# Recognition of a DUF559 domain by an antibody Fv

Target, a DUF559 domain-containing protein from Caulobacterales: MNRTALARRLRQRQTFAEKALWTLVRNRRLGGFKFQRQAVIDRYIVDFVCESAKVIVELDGAAHDGREEHDANRARILEPCGYLVLRFRNEQVLVDPGGTTDEILTVLRMGRA

Starting Fv: VH: QVQLVQSGAEVKKPGSSVKVSCKASGGTYSRLAVSWVRQAPGQGLEWMGWIIAVFGRTNYAQKFQGRVIITADESSNTAYMELNSLKSEDTAVYYCAKEAFVDDPSGRREPIDGFSIWGQGTMVTVSS VL: DIVLTQTPLSLPVSLGDQASISCRSSQSLLDSNGNNNLHWYLQKPGQSPKLLIYKASNRASGVPDRFSGSGSGTDFTLKISRVEAEDLGVYFCSQFSDTLTTTFGAGTKLELK

A model of the two together, with the target as the first chain:
Amino acid sequence: MNRTALARRLRQRQTFAEKALWTLVRNRRLGGFKFQRQAVIDRYIVDFVCESAKVIVELDGAAHDGREEHDANRARILEPCGYLVLRFRNEQVLVDPGGTTDEILTVLRMGRA
Amino acid sequence: QVQLVQSGAEVKKPGSSVKVSCKASGGTYSRLAVSWVRQAPGQGLEWMGWIIAVFGRTNYAQKFQGRVIITADESSNTAYMELNSLKSEDTAVYYCAKEAFVDDPSGRREPIDGFSIWGQGTMVTVSS
Amino acid sequence: DIVLTQTPLSLPVSLGDQASISCRSSQSLLDSNGNNNLHWYLQKPGQSPKLLIYKASNRASGVPDRFSGSGSGTDFTLKISRVEAEDLGVYFCSQFSDTLTTTFGAGTKLELK
Repeated sequence: MNRTALARRLRQRQTFAEKALWTLVRNRRLGGFKFQRQAVIDRYIVDFVCESAKVIVELDGAAHDGREEHDANRARILEPCGYLVLRFRNEQVLVDPGGTTDEILTVLRMGRA
Repeated sequence: QVQLVQSGAEVKKPGSSVKVSCKASGGTYSRLAVSWVRQAPGQGLEWMGWIIAVFGRTNYAQKFQGRVIITADESSNTAYMELNSLKSEDTAVYYCAKEAFVDDPSGRREPIDGFSIWGQGTMVTVSS
Repeated sequence: DIVLTQTPLSLPVSLGDQASISCRSSQSLLDSNGNNNLHWYLQKPGQSPKLLIYKASNRASGVPDRFSGSGSGTDFTLKISRVEAEDLGVYFCSQFSDTLTTTFGAGTKLELK
């Protein structure tokens, strides 16, 4: 498999994971909390946010070594603004979407000060 | 489904510490909140605190603040409760517990808000 | 802190009797979603507690329909329509409030006359 075909497969997998999670959280389906996707917060576009709970959810691909410092910098900027940042691998969302939303719901209820 | 399996019974001397483990098995929910509850012989239930493993965020009952440390290891699906400066009145069975989630009739995911999953308990005896 | 007061502390019965246990809260347990955050457990000798009723009136999975919970705000009741031998043990009410803390009632021992 060439690198272009691999990159396309990885992007397709991330798109499926994002769609799967959105289906589970849209329309207040997760504990009555309202989510927005692809929201602008400060200088960043985040995958999902619940503003009322100040919880951000980010989905990550499997092959992103070297991006962990960029993700840590994003968290260092957004966490002082009161946001809790949850990260899930795309594989985790695709394999266990119910478990993923249960973890998010726990944080939505119990993670705020 | 998810089962909580705790470490074995311990006998401790006054002034020492104990660390009880609680391993989740049969599931993938190591990042959910885990609570610790104890029960002295012949007594009622006493909540000690909880942890949200993904952040290490804890909330302790006022009675145990300063003596209890609750931690978690996501890689092993294990939570820990450490109680320091043990006294004879700390003799008790220590439980870990978790809530479960349901879909309500409207299709909304909701927590039960009660402890539906309990470990088997760990007897800790503090004696000279 | 929310205090839960159970009455009676001991309830002697004959098999087949109806039993009723009260739990009174020092503060309202009704949340903004309309849920009463009061739960009931049975603990048999040598066993972990078992959830019977959550959010005042919902039976947990596998709990027989002879168990019912009712009440709202500060006053709650657990009823057993026909006591069976497997129902003997100690019943606890509990609450989980907006302070993200749990408290338990002192317990009611259901025992044979």

The site centres on a target helix carrying Asp102, Glu103, Arg109 and Met110, flanked by a strand (Leu84 to Leu86) and a loop (Arg29 to Gly32). Antibody residues are marked HC (heavy chain) or LC (light chain), and numbering is sequential along each chain. All structures and binding effects here are computed and would need to be confirmed by experiment. Each variant is compared with the baseline, the best design so far.

## The target loop and neighbouring helix

HC Arg57Trp with HC Arg108Gln is predicted to be strongly damaging. In the baseline, HC Arg108 lies against target Arg29, Gly31 and Gly32, while HC Arg57 only grazes the target's C-terminal end. The shorter glutamine may cover the loop less well, but the variant has no reliable modelled pose to confirm this.

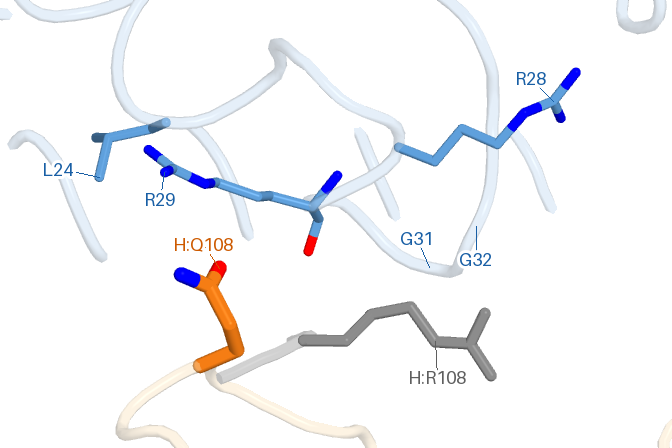
HC Arg108Gln is overlaid on the baseline pose near target Arg29, Gly31 and Gly32, with the old side chain gray, the new one orange and target residues blue. Here and below, any dashes link polar atoms that lie close in one sampled model; the text goes by what most predictions agree on, which may be fewer bonds.

Combining HC Gly107Ile with HC Arg108Gly sharply decreases predicted affinity, again without a dependable pose. The pair removes the side chain covering the target loop and puts a branched residue where glycine brushes target Arg29. Either change could reshape CDR-H3.

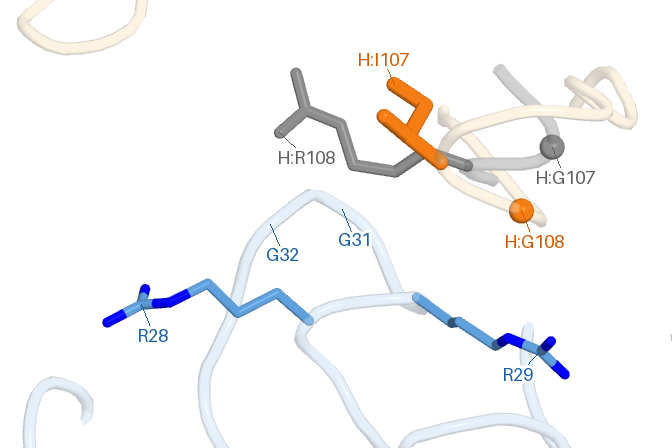
HC Gly107Ile and Arg108Gly appear beside target Arg28, Arg29, Gly31 and Gly32.

HC Pro111Tyr plus LC Leu100Asp is expected to reduce affinity greatly. The proline rests on target Leu105 and Arg109, and the leucine on target Met110. The new contacts are uncertain, but tyrosine may crowd the helix, and aspartate is a poor partner for nonpolar methionine.

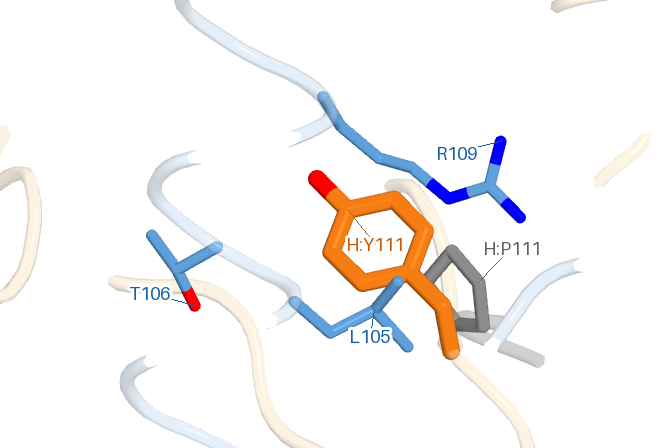
HC Pro111Tyr is shown with target Leu105, Thr106 and Arg109.

In CDR-H1, HC Tyr29Lys and HC Arg31Lys together are predicted to impair binding severely. HC Tyr29 has no steady target contact, whereas HC Arg31 forms a salt bridge with target Glu103. Lysine keeps the charge, yet no clear pose emerges, perhaps because its reach differs or because the tyrosine supports the loop's fold.

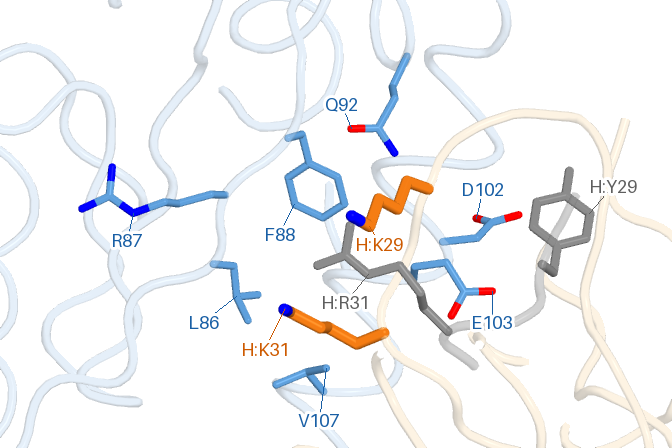
HC Tyr29Lys and Arg31Lys are drawn near target Gln92, Asp102 and Glu103.

The variant HC Ile52Tyr with HC Arg109Val is predicted to be highly deleterious. HC Arg109 makes backbone hydrogen bonds to target Arg29 and Gly31, contacts target Leu30 and pairs with target Asp102. Valine cannot supply that salt bridge, and tyrosine may be too large where HC Ile52 meets target Met110, though the new arrangement is unresolved.

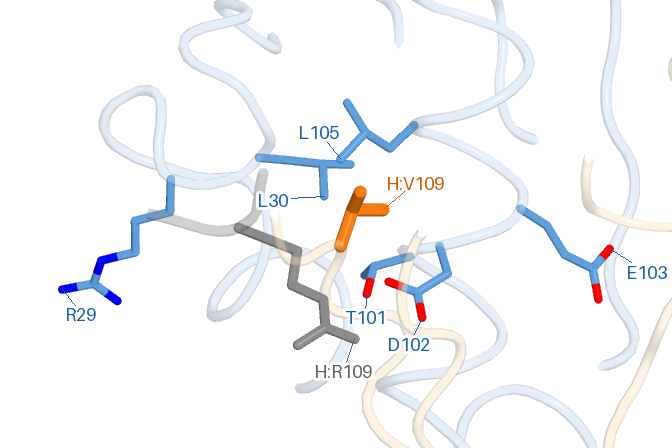
HC Arg109Val is overlaid on the baseline pose near target Arg29, Leu30 and Asp102.

## Nonpolar patches and salt bridges

With HC Trp50Met and LC Phe96Arg, predicted affinity decreases steeply. Both original rings touch target Met110, and aromatic faces generally suit methionine sulfur. Removing both may dismantle its pocket, but without a credible pose or separate variants their effects cannot be divided.

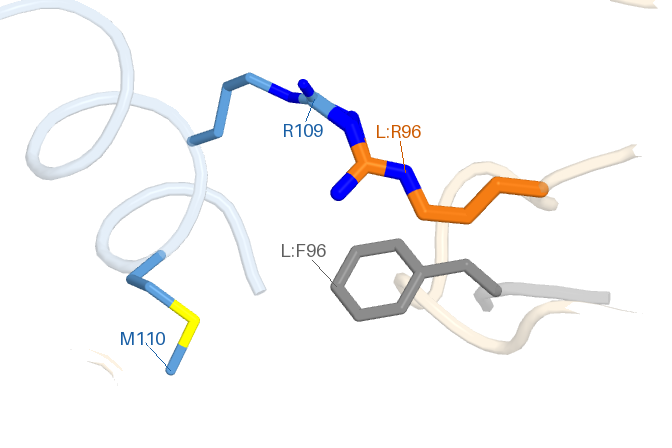
LC Phe96Arg appears beside target Arg109 and Met110.

HC Arg108Glu together with HC Asp113Tyr is predicted to be very damaging, leaving the complex ill defined. Tyrosine cannot reproduce the salt bridge from HC Asp113 to target Arg109, and glutamate reverses the charge lying on the target loop. Both changes plausibly contribute.

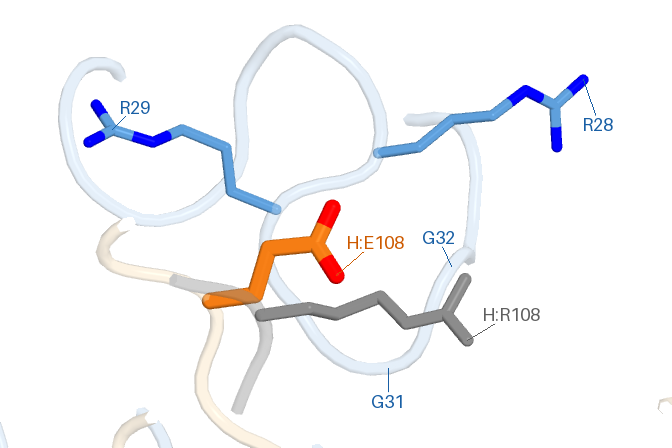
HC Arg108Glu is shown with target Arg28, Arg29, Gly31 and Gly32.

Pairing HC Val54Met with HC Gly107Gln is expected to reduce affinity markedly. The compact valine sits against target Leu86, while the glycine scarcely reaches target Arg29. No trustworthy pose explains the loss, although CDR-H3 may need glycine's backbone freedom here.

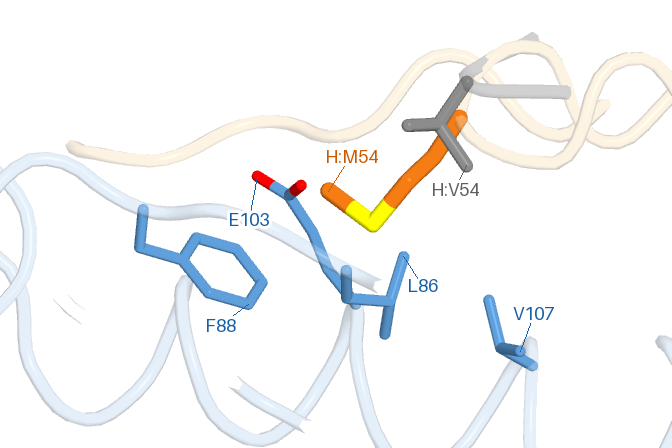
HC Val54Met is overlaid on the baseline pose near target Leu86, Phe88 and Val107.

HC Arg31His with LC Leu100Val is predicted to impair binding greatly, so the starting Fv remains the baseline. Mostly uncharged histidine is a weaker partner for target Glu103, and valine has less reach toward target Met110. Both explanations are inferences, since the variant cannot be placed reliably.

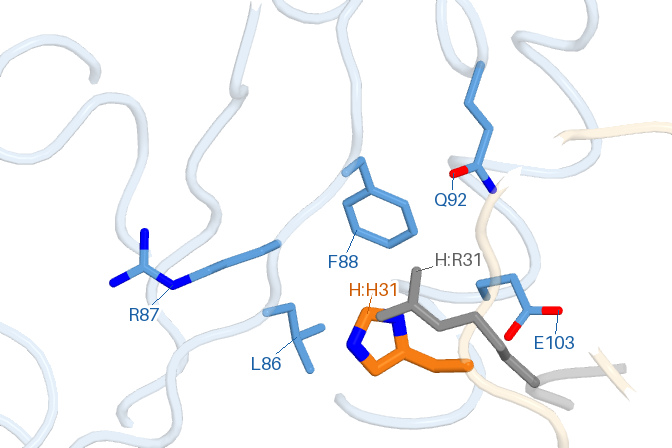
HC Arg31His is drawn near target Arg87, Gln92 and Glu103.

## The strand and the end of the helix

HC Ile52Leu with HC Arg57Lys is predicted to improve binding, and both mutations enter the baseline. HC residue 52 shifts from target Met110 to Val107, and the lysine settles against target Gly111, which arginine only brushes. LC Phe96 loses its packing against target Met110. These conservative changes may fit the helix end more closely while preserving its chemical surroundings.

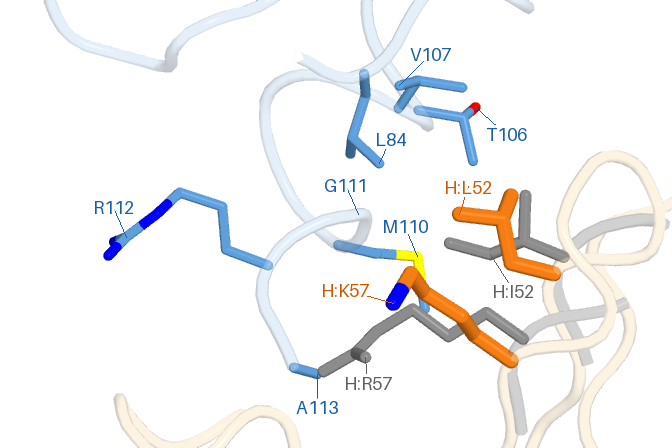
HC Ile52Leu and Arg57Lys appear with target Val107, Met110 and Gly111.

The combination of HC Tyr29Ser, Leu52Ile and Phe55Asn is predicted to be roughly neutral and is not retained. The serine makes only glancing contacts, and the isoleucine moves from target Val107 to Thr106 and Met110. Asparagine gives up the ring's packing against target Leu84, Val85, Leu86 and Val107 but hydrogen-bonds to the backbone of target Gly111. Gains and losses may cancel.

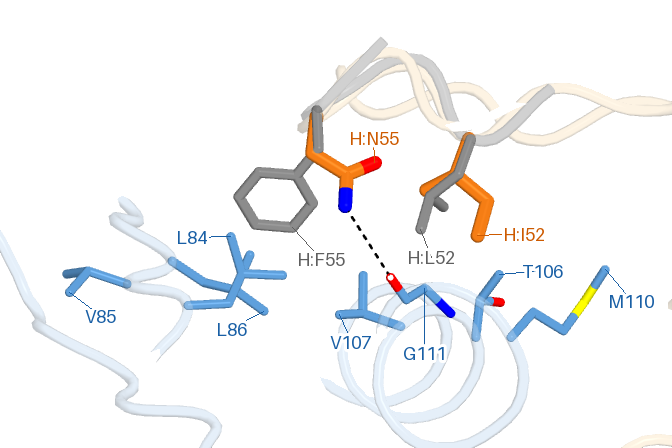
HC Leu52Ile and Phe55Asn are shown with target Leu84, Leu86, Met110 and Gly111.

HC Pro111Gly plus LC Leu100Phe is predicted to be advantageous and becomes the baseline. The phenylalanine keeps leucine's contacts with target Met110 and Ala113 and adds target Arg112. Glycine loses proline's packing, retaining only a faint touch on target Leu105. The broader aromatic surface may outweigh that loss, or glycine may let CDR-H3 relax.

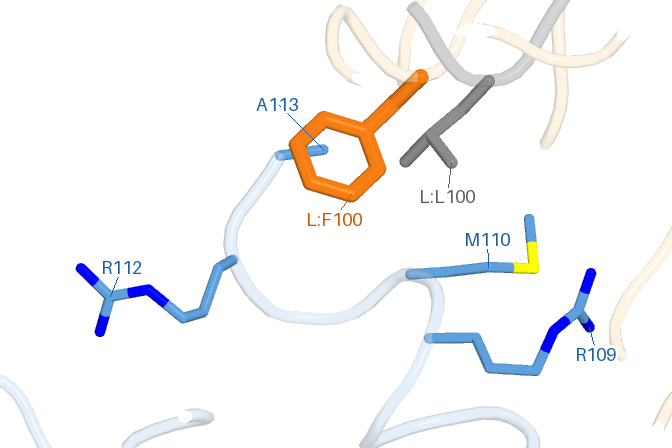
LC Leu100Phe is drawn beside target Met110, Arg112 and Ala113.

Adding HC Ala33Met, Val54Ile and Gly111Asn decreases predicted affinity. Methionine reaches target Met110, whereas alanine skims target Thr106. Isoleucine keeps the contact with target Leu86, and asparagine lies against target Leu105 and Arg109, hydrogen-bonding to the latter. These richer contacts do not explain the decrease.

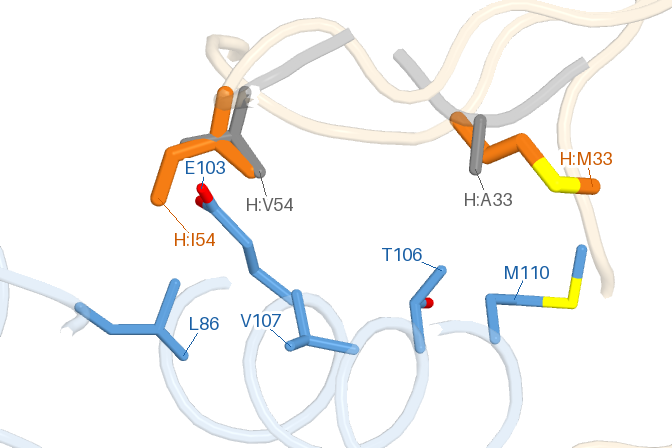
HC Ala33Met and Val54Ile appear near target Leu86, Thr106 and Met110.

HC Ala33Val with HC Phe55Asn is predicted to be deleterious. Valine meets target Thr106 more fully, but this time asparagine finds no steady partner to replace the ring's contacts. HC Val54 also leaves target Leu86, and HC Arg31 loses its packing and salt bridge with target Glu103. The ring may help seat this side of the antibody, with its loss tolerated only when other contacts compensate.

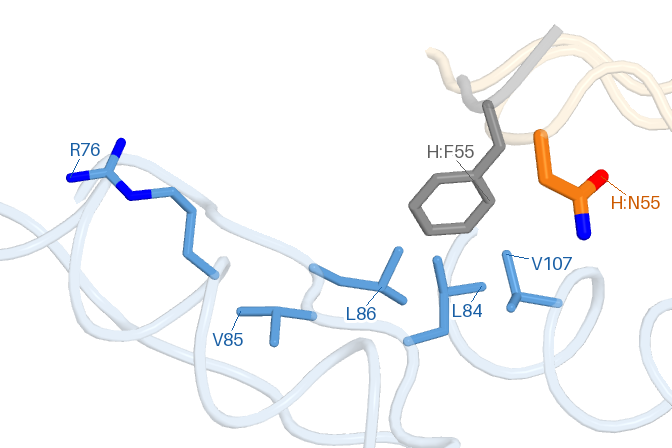
HC Phe55Asn is shown with target Leu84, Val85, Leu86 and Val107.

## The target's tail and acidic patch

Together, HC Ser30His and HC Lys57Gln are expected to reduce affinity sharply. The serine only grazes target Gly99 and Glu103, but the lysine now lies against target Gly111 and Ala113 and hydrogen-bonds to their backbones. Shorter, neutral glutamine may fail to hold this tail, although the variant's pose is uncertain.

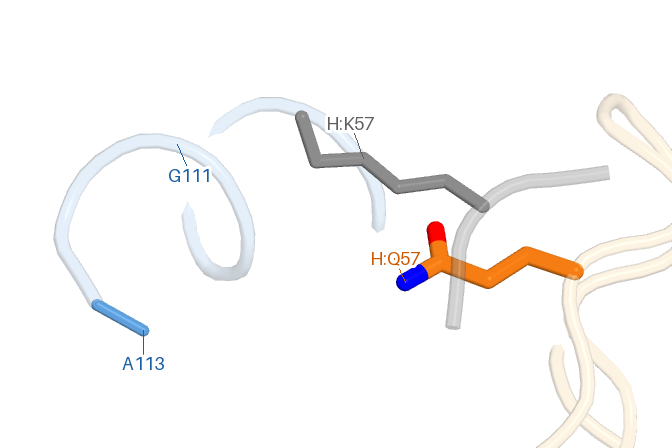
HC Lys57Gln is drawn with target Gly111 and Ala113.

HC Phe101Val with LC Phe100Leu is predicted to be severely damaging and yields no convincing pose. The HC ring covers target Asp102 and Leu105, and the LC ring covers target Met110, Arg112 and Ala113. Because earlier baselines accommodate LC Leu100, the small HC valine is the likelier cause.

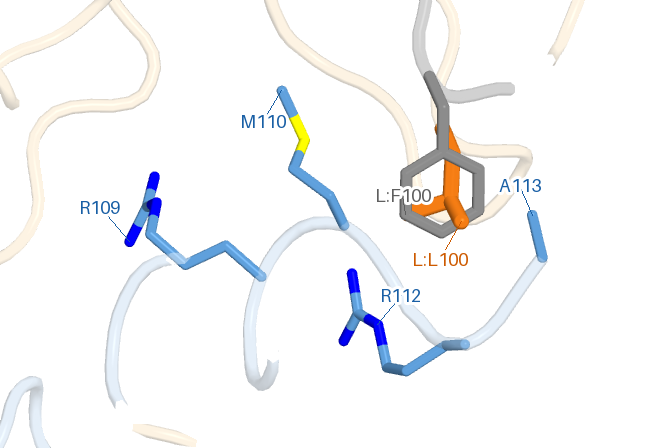
LC Phe100Leu appears beside target Met110, Arg112 and Ala113.

With HC Ser30Arg, HC Arg31Ile and LC Phe96Arg, predicted affinity increases, and all three are kept. The salt bridge to target Glu103 passes from HC position 31 to 30, leaving the isoleucine without a steady contact. HC Leu32 gains packing against target Asp102 and Thr106, and HC Leu52 against target Met110, while HC Phe55 and Lys57 lose packing against target Val85 and Ala113, respectively. LC residue 96 only brushes target Met110 before and after, so the gain may stem from a reseated CDR-H1.

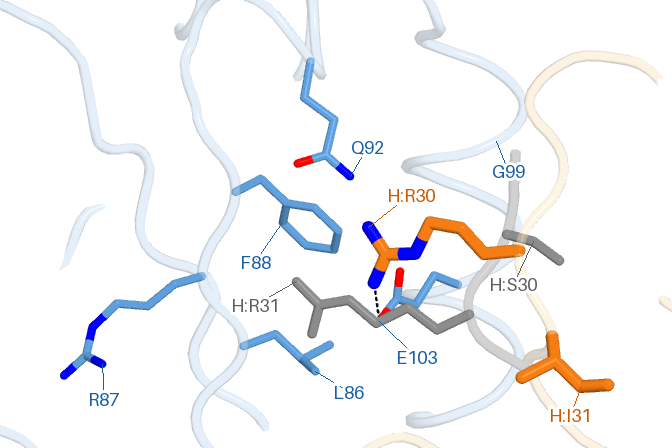
HC Ser30Arg and Arg31Ile are shown near target Arg87, Gly99 and Glu103.

## The assembled interface

This last variant is the best overall, with predicted binding far better than that of the starting Fv. It carries HC Ser30Arg, Arg31Ile, Ile52Leu, Arg57Lys and Pro111Gly, together with LC Phe96Arg and Leu100Phe.

Final Fv: VH: QVQLVQSGAEVKKPGSSVKVSCKASGGTYRILAVSWVRQAPGQGLEWMGWILAVFGKTNYAQKFQGRVIITADESSNTAYMELNSLKSEDTAVYYCAKEAFVDDPSGRREGIDGFSIWGQGTMVTVSS VL: DIVLTQTPLSLPVSLGDQASISCRSSQSLLDSNGNNNLHWYLQKPGQSPKLLIYKASNRASGVPDRFSGSGSGTDFTLKISRVEAEDLGVYFCSQRSDTFTTTFGAGTKLELK

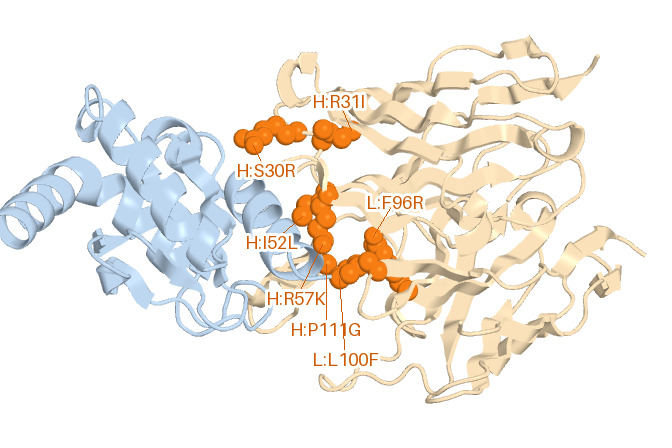
The final complex shows the target in pale blue and the antibody in pale orange, with side chains that differ from the start as orange spheres.

The predictions favor a nonpolar enclosure for target Met110, built from small HC Ala33, aliphatic HC Leu52 and aromatic HC Trp50 and LC Phe100. Beside it, HC Val54 and Phe55 cover the strand, and HC Phe101 covers the helix at target Leu105.

They also favor complementary charges along the helix: a CDR-H1 arginine for target Glu103, at HC position 30 in the best design, HC Arg109 for target Asp102, and HC Glu99 and Asp113 for target Arg109. At the edges, HC Arg108 lies along the target loop, HC Thr28 hydrogen-bonds to target Asp96, and HC Lys57 holds the tail's backbone.

Since mutations always come in groups, individual assignments remain tentative. The predictions argue against replacing HC Gly107, Arg108 or Arg109, shrinking HC Trp50 or Phe101, placing an acid at LC position 100, or removing a salt bridge without a substitute. Larger side chains that merely add contacts are not reliably favored.